Changing a minibinder against a Tox-ART-HYD1 domain-containing protein

The target is a Tox-ART-HYD1 domain-containing protein from Hexacorallia, possibly just one domain of it. The binder is a helical miniprotein of 66 residues. All structures and binding outcomes here are computed predictions, not measurements.

Target sequence: MSKITLYHYTNKAGADGIDKSKVIKGSTYETPAQNRRHGTGVYFTSIAPNKNPKSILLNNYDDAGHVVNSKRLWAKIEWVVEVAIPVSDVKKVEGQGNRDIYLYRGDVKLSGLQCSIYENPYV

Starting binder: QAEEEALAQAPRFRRVFVRQVRREAARAGNPALAALSDDEIIRRYGLEYVRRDRSWSEFMRRILAQ

Modelled complex:
Amino acid sequence: MSKITLYHYTNKAGADGIDKSKVIKGSTYETPAQNRRHGTGVYFTSIAPNKNPKSILLNNYDDAGHVVNSKRLWAKIEWVVEVAIPVSDVKKVEGQGNRDIYLYRGDVKLSGLQCSIYENPYV
Amino acid sequence: QAEEEALAQAPRFRRVFVRQVRREAARAGNPALAALSDDEIIRRYGLEYVRRDRSWSEFMRRILAQ
């Protein structure tokens, strides 16, 4: 089965909750780059932590000016949940041009998946 | 090149990277890696990580196999 490595960015509280439950809950439907409804689920990007962390904020949120001045938005990429997910379980939704967003329908149960939860060293 | 070296030495990157490497080393039962100083971890591994743009899990698997 072909798998893709995807990244769910979150704050510390979100990462702690996921680590305890071993579930990324889709009911927390934060969709920073979403302009159309695709239902509840877990949103990922294929953009890994990198030396230009603003690119992740721009991918996930529409307001570049607010991004540079918003502590709350920067906190949303301070922690990373990296998961190898079967490609058949996700759908790329706003991947045209400027956005790299994948949707997993429902909750992601981390048991049985290759998963790492770690602090983003670039933020 | 110099930009990447400066990034690997930045105080926040250094603090976070060293903490994560030591945590992974302890989890894997690799006391030699866990015992390295902050400077050794950054010098040996920090720049490689910054340059490679690879997943954390692939990076840690590689250095734990050494």

The site spans strands and loops. Strand residues include the target's E82, S116, Y118 and E119, while loops supply K51, Q114 and the terminal stretch P121, Y122 and V123. At the start, binder helix 1 meets K51 and Y122, helix 2 runs along Y118 to V123, helix 4 rests on Y122, and the beginning of helix 5 faces E82. Every change is made to the binder and judged against the working design, the best so far.

Design 1. E58→A removes an acid from helix 5 that has no lasting contact with the target. The change is predicted to be harmless, with no real gain, and is not kept. Alanine makes no steady contact either. Binder Q20 gains contact with target E119 while binder R12 loses its salt bridge there, with little net effect.

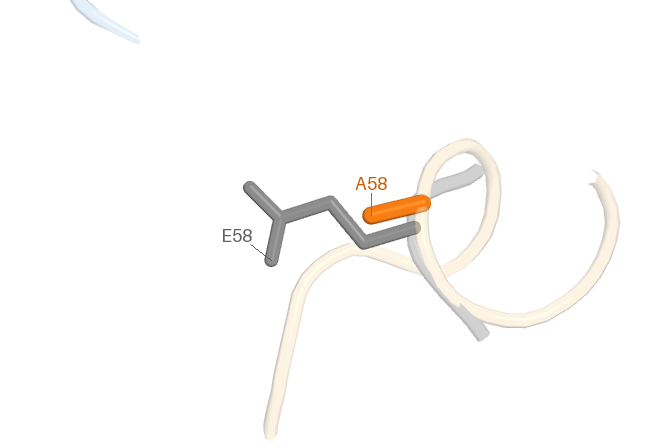
E58→A, with no target residue near enough to draw; close-ups show old side chains in gray, new ones in orange and target residues in blue. Here and below, any dashes link polar atoms that lie close in one sampled model; the text counts only contacts that most of the models share.

Design 2. S57→T alters a helix 5 serine that hydrogen bonds to target E82. Predicted binding is stronger, and this becomes the working design. Threonine keeps that bond, adds a backbone bond to E82, hydrogen bonds to target S116 and lies against Q114. It probably helps by retaining the hydroxyl while filling a little more space.

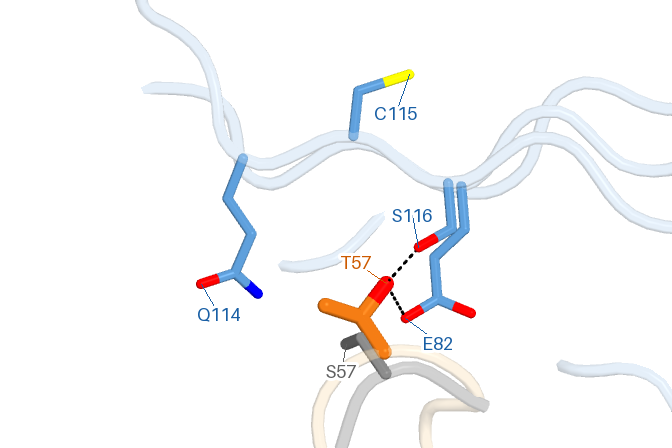
S57→T beside target E82, Q114, C115 and S116.

Design 3. W56→I replaces the helix 5 tryptophan that rests on target Y118 and bonds to E82 through its backbone. This is predicted to weaken binding greatly. Isoleucine loses both contacts and only grazes target P121, and binder T57 loses its own backbone bond to E82. The broad ring likely seats this end of the helix.

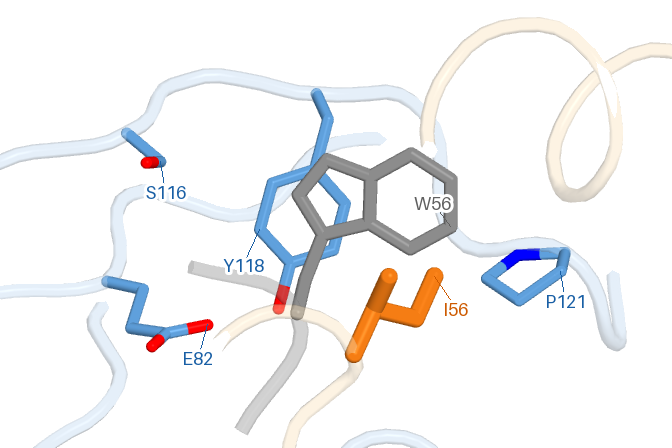
W56→I with target E82, S116, Y118 and P121.

Design 4. Q20→F puts an aromatic ring in helix 2, where glutamine lies against target Y118 and E119. The change is expected to reduce affinity. Phenylalanine keeps only the Y118 contact, while binder V50 leaves target Y122 and binder T57 loses its bond to S116. The bulkier ring may shift the binder on the site.

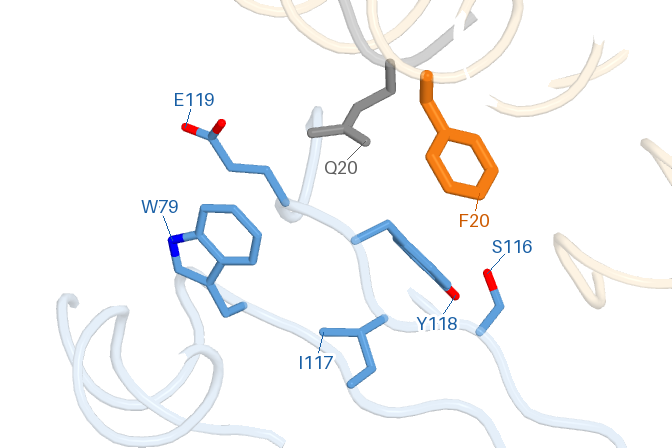
Q20→F near target W79, S116, I117, Y118 and E119.

Design 5. L7→V shortens a helix 1 leucine that sits against target K51 and Y122. It is predicted to strengthen binding and joins T57 in the working design. Valine touches the same residues, so the contacts do not explain the gain. A smaller hydrophobic group may simply fit more comfortably.

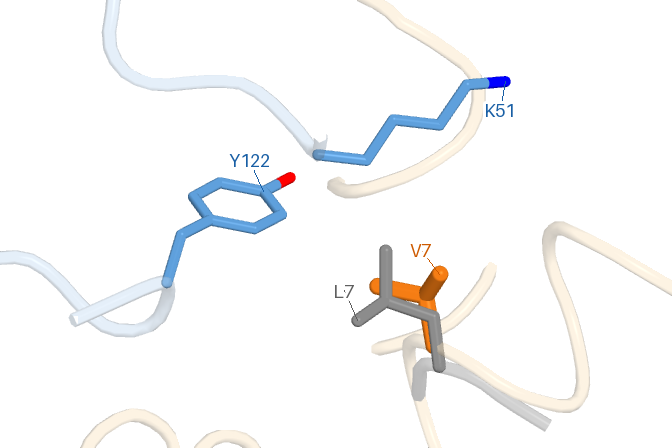
L7→V next to target K51 and Y122.

Design 6. E3→Y, R12→V, R23→T and D53→T come together. Binder E3 grazes target K51, R12 leans on V123, R23 has no steady partner, and D53 brushes A48, P49 and N50. Predicted binding is much weaker. V12 only skims target P121 and V123, T53 skims N50, and Y3 and T23 make no lasting contact. Binder E4 and V7 both lose target K51. Shortening R12 may contribute, but no single change can be blamed.

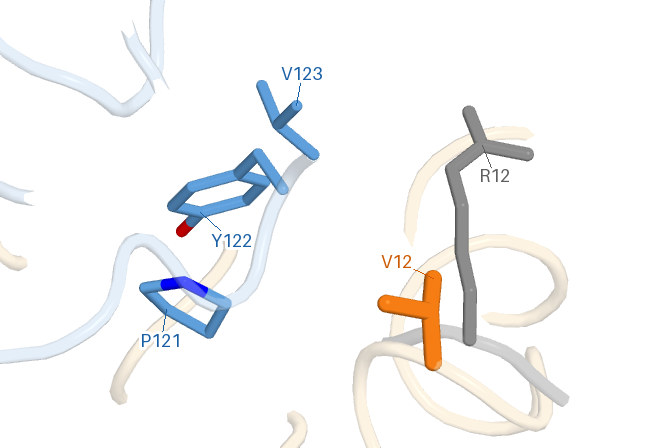
R12→V with target P121, Y122 and V123.

Design 7. S55→W enlarges the loop serine just before helix 5, which hydrogen bonds to target E82. The change is predicted to be very harmful. Tryptophan instead touches and hydrogen bonds to target T5. This apparently cannot replace a small hydroxyl bonded to the E82 carboxylate.

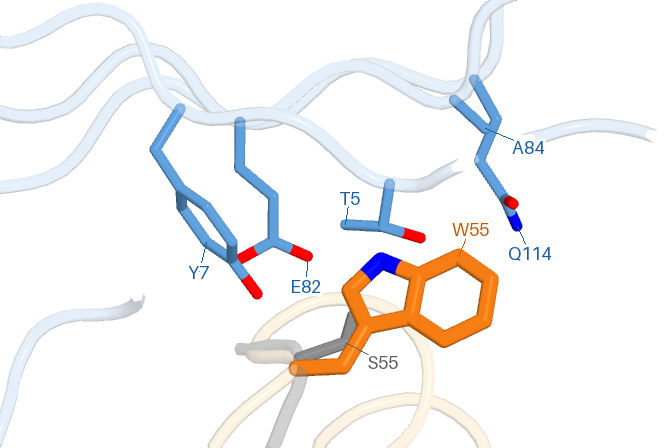
S55→W among target T5, Y7, E82, A84 and Q114.

Design 8. E3→R, F17→V, D53→G and E58→R are combined. Binder E3, F17 and D53 lightly touch target K51, P121 and the A48 to N50 stretch, respectively, and E58 now hydrogen bonds to Q114. Predicted binding is far weaker. The binder cannot be placed reliably, so its new contacts are unknown. The shift toward positive charge or a loosened fold could be responsible, but these possibilities cannot be separated.

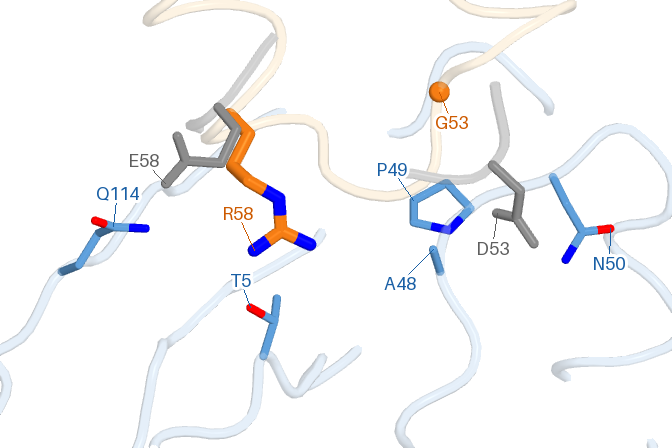
D53→G and E58→R overlaid on the working design's pose, with target T5, A48, P49, N50 and Q114.

Design 9. T57→L replaces the threonine that bonds to target E82 and S116 and touches Q114. This is expected to reduce affinity sharply. Leucine keeps the backbone bond and spreads over target E82, V83 and Q114 to S116, but its side chain cannot hydrogen bond. Binder E4 and V7 also lose K51, and V50 loses Y122. Together with serine and threonine, this suggests that a small hydroxyl-bearing residue matters more here than broad contact.

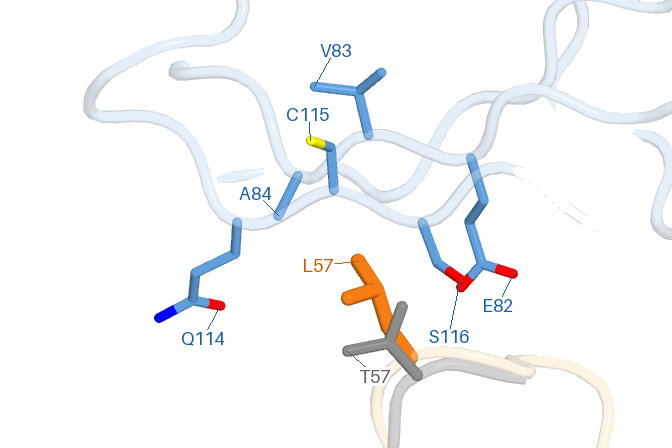
T57→L against target E82, V83, A84, Q114, C115 and S116.

Design 10. E4→D shortens the helix 1 acid that forms a salt bridge with target K51. Predicted binding is essentially unchanged, and the working design keeps E4. Aspartate makes the same bridge, so charge seems to matter more than length.

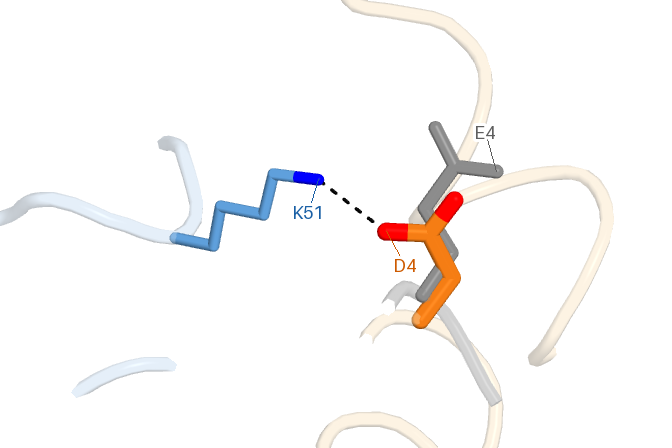
E4→D facing target K51.

Design 11. R19→K swaps the helix 2 base that pairs with target E119. The change is predicted to be harmless but no improvement, so R19 stays. Lysine preserves the salt bridge, suggesting that either positive side chain serves.

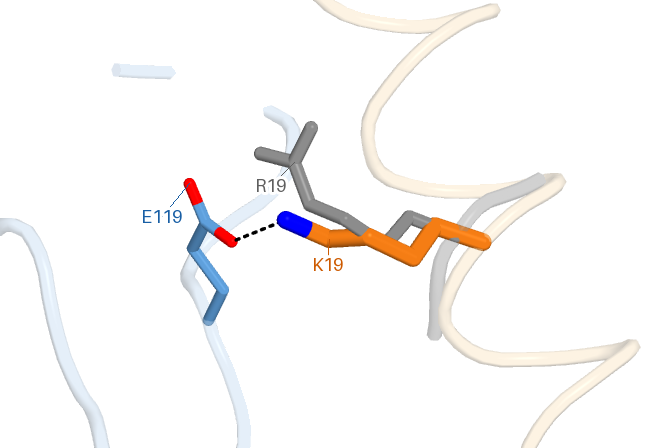
R19→K facing target E119.

Design 12. Q20→E turns the amide resting on target Y118 into an acid. It is predicted to weaken binding markedly. Glutamate touches Y118 and E119 and bonds to the E119 backbone, but also brings its negative charge close to that of E119. Repulsion is a likely cost, and binder E4 and V7 lose target K51 as well.

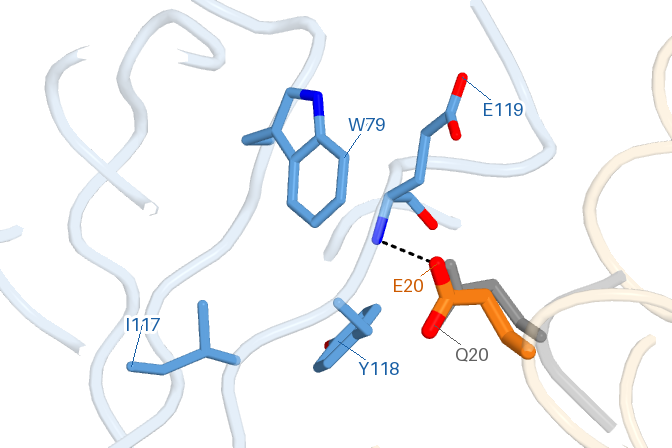
Q20→E near target W79, I117, Y118 and E119.

Design 13. Q20→R places a long, positive side chain at the same contact with target Y118. Predicted binding is much weaker. Arginine still lies on Y118 but forms no salt bridge with E119. The contacts offer no clear cause, though with both charges faring badly, this spot may prefer something compact and neutral.

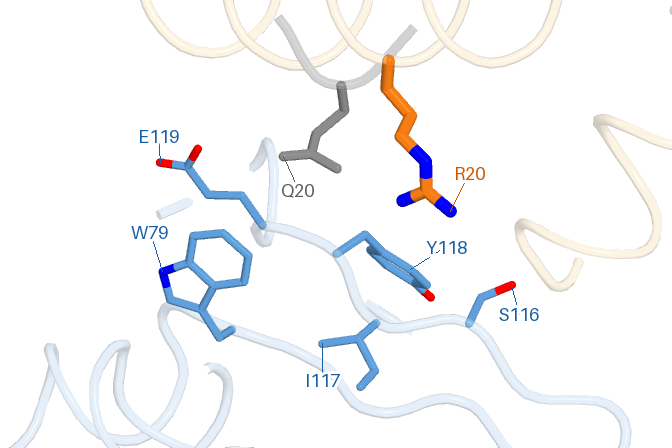
Q20→R near target W79, S116, I117, Y118 and E119.

Design 14. W56→N substitutes a small amide for the ring that covers target Y118 and whose backbone bonds to E82. A large drop in affinity is expected. Asparagine keeps both contacts, yet binder E4 and V7 lose target K51, and V50 loses Y122. As with isoleucine, a smaller side chain seems unable to hold the binder in position.

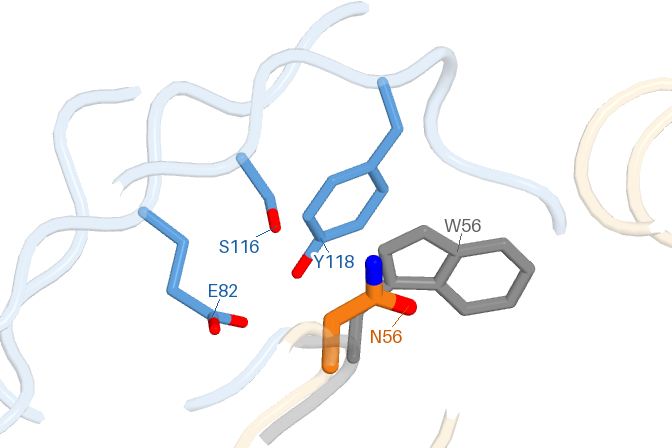
W56→N with target E82, S116 and Y118.

Design 15. Q20→F returns, now with V7 present, replacing the glutamine on target Y118. This time it is predicted to be very harmful. Phenylalanine stays on Y118, and binder T57 again loses its bond to target S116. The repeated loss suggests that the ring disturbs the neighboring helix 5 contacts.

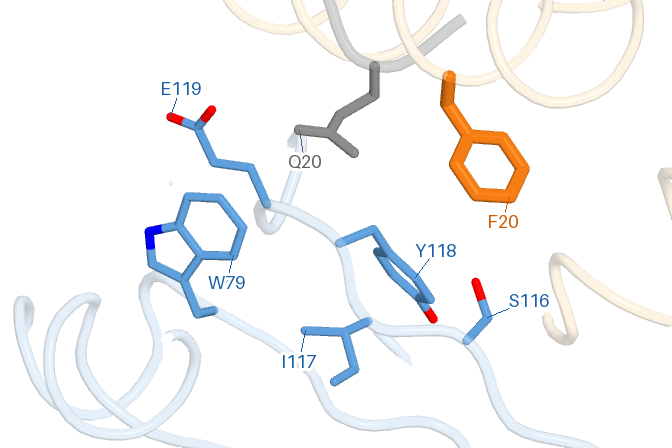
Q20→F with target W79, S116, I117, Y118 and E119.

Design 16. E4→D, Q20→N, N30→R and V50→I are made together. Binder E4 pairs with target K51, Q20 rests on Y118, N30 in a loop has no steady contact, and V50 in helix 4 touches Y122. The set is expected to enhance affinity and becomes the working design. D4 keeps the salt bridge, I50 stays on Y122, and R30 has no lasting partner. N20 trades Y118 for a hydrogen bond to the E119 backbone. E4→D alone made no difference, and the other changes are not isolated, so the credit belongs to the group.

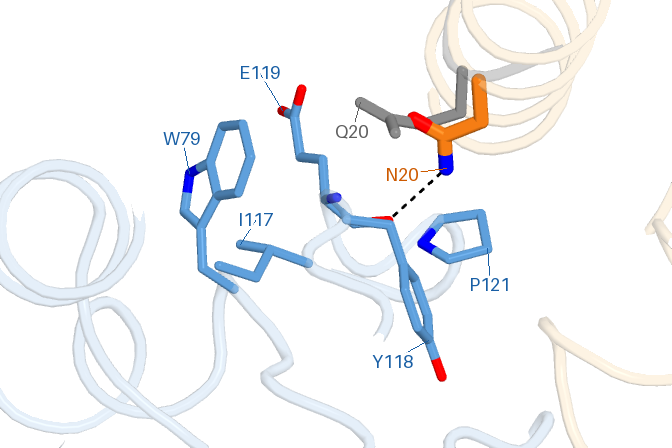
Q20→N with target W79, I117, Y118, E119 and P121.

Design 16 is the best overall, carrying E4→D, L7→V, Q20→N, N30→R, V50→I and S57→T. Its predicted binding is far stronger than that of the starting binder, and its interface is modelled with confidence.

Final binder: QAEDEAVAQAPRFRRVFVRNVRREAARAGRPALAALSDDEIIRRYGLEYIRRDRSWTEFMRRILAQ

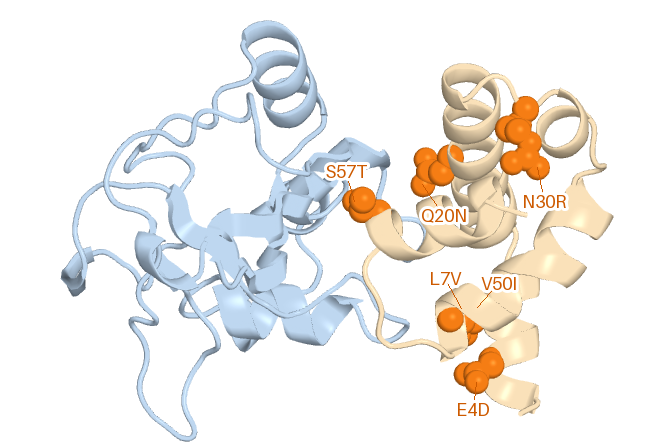
The final complex, with the target pale blue, the binder pale orange and side chains that differ from the start as orange spheres.

The predictions favor small hydroxyl side chains at binder positions 55 and 57, both bonding to target E82, with threonine at 57 also reaching S116 and Q114. Between them, tryptophan at 56 covers target Y118. Target P121 and Y122 are met by the binder's hydrophobic and aromatic V7, F13, V16, Y49 and I50, with valine preferred to leucine at 7. Binder R12 holds target V123 and R61 bonds to Q114, though neither is tested alone.

Charge pairing is more forgiving: either acid at binder position 4 suits target K51, and either arginine or lysine at 19 suits E119. Position 20 appears to want a neutral amide. The predictions argue against phenylalanine, glutamate or arginine there, against shrinking W56, and against trading the hydroxyls at 55 and 57 for bulky hydrophobic groups, even when those touch more of the target.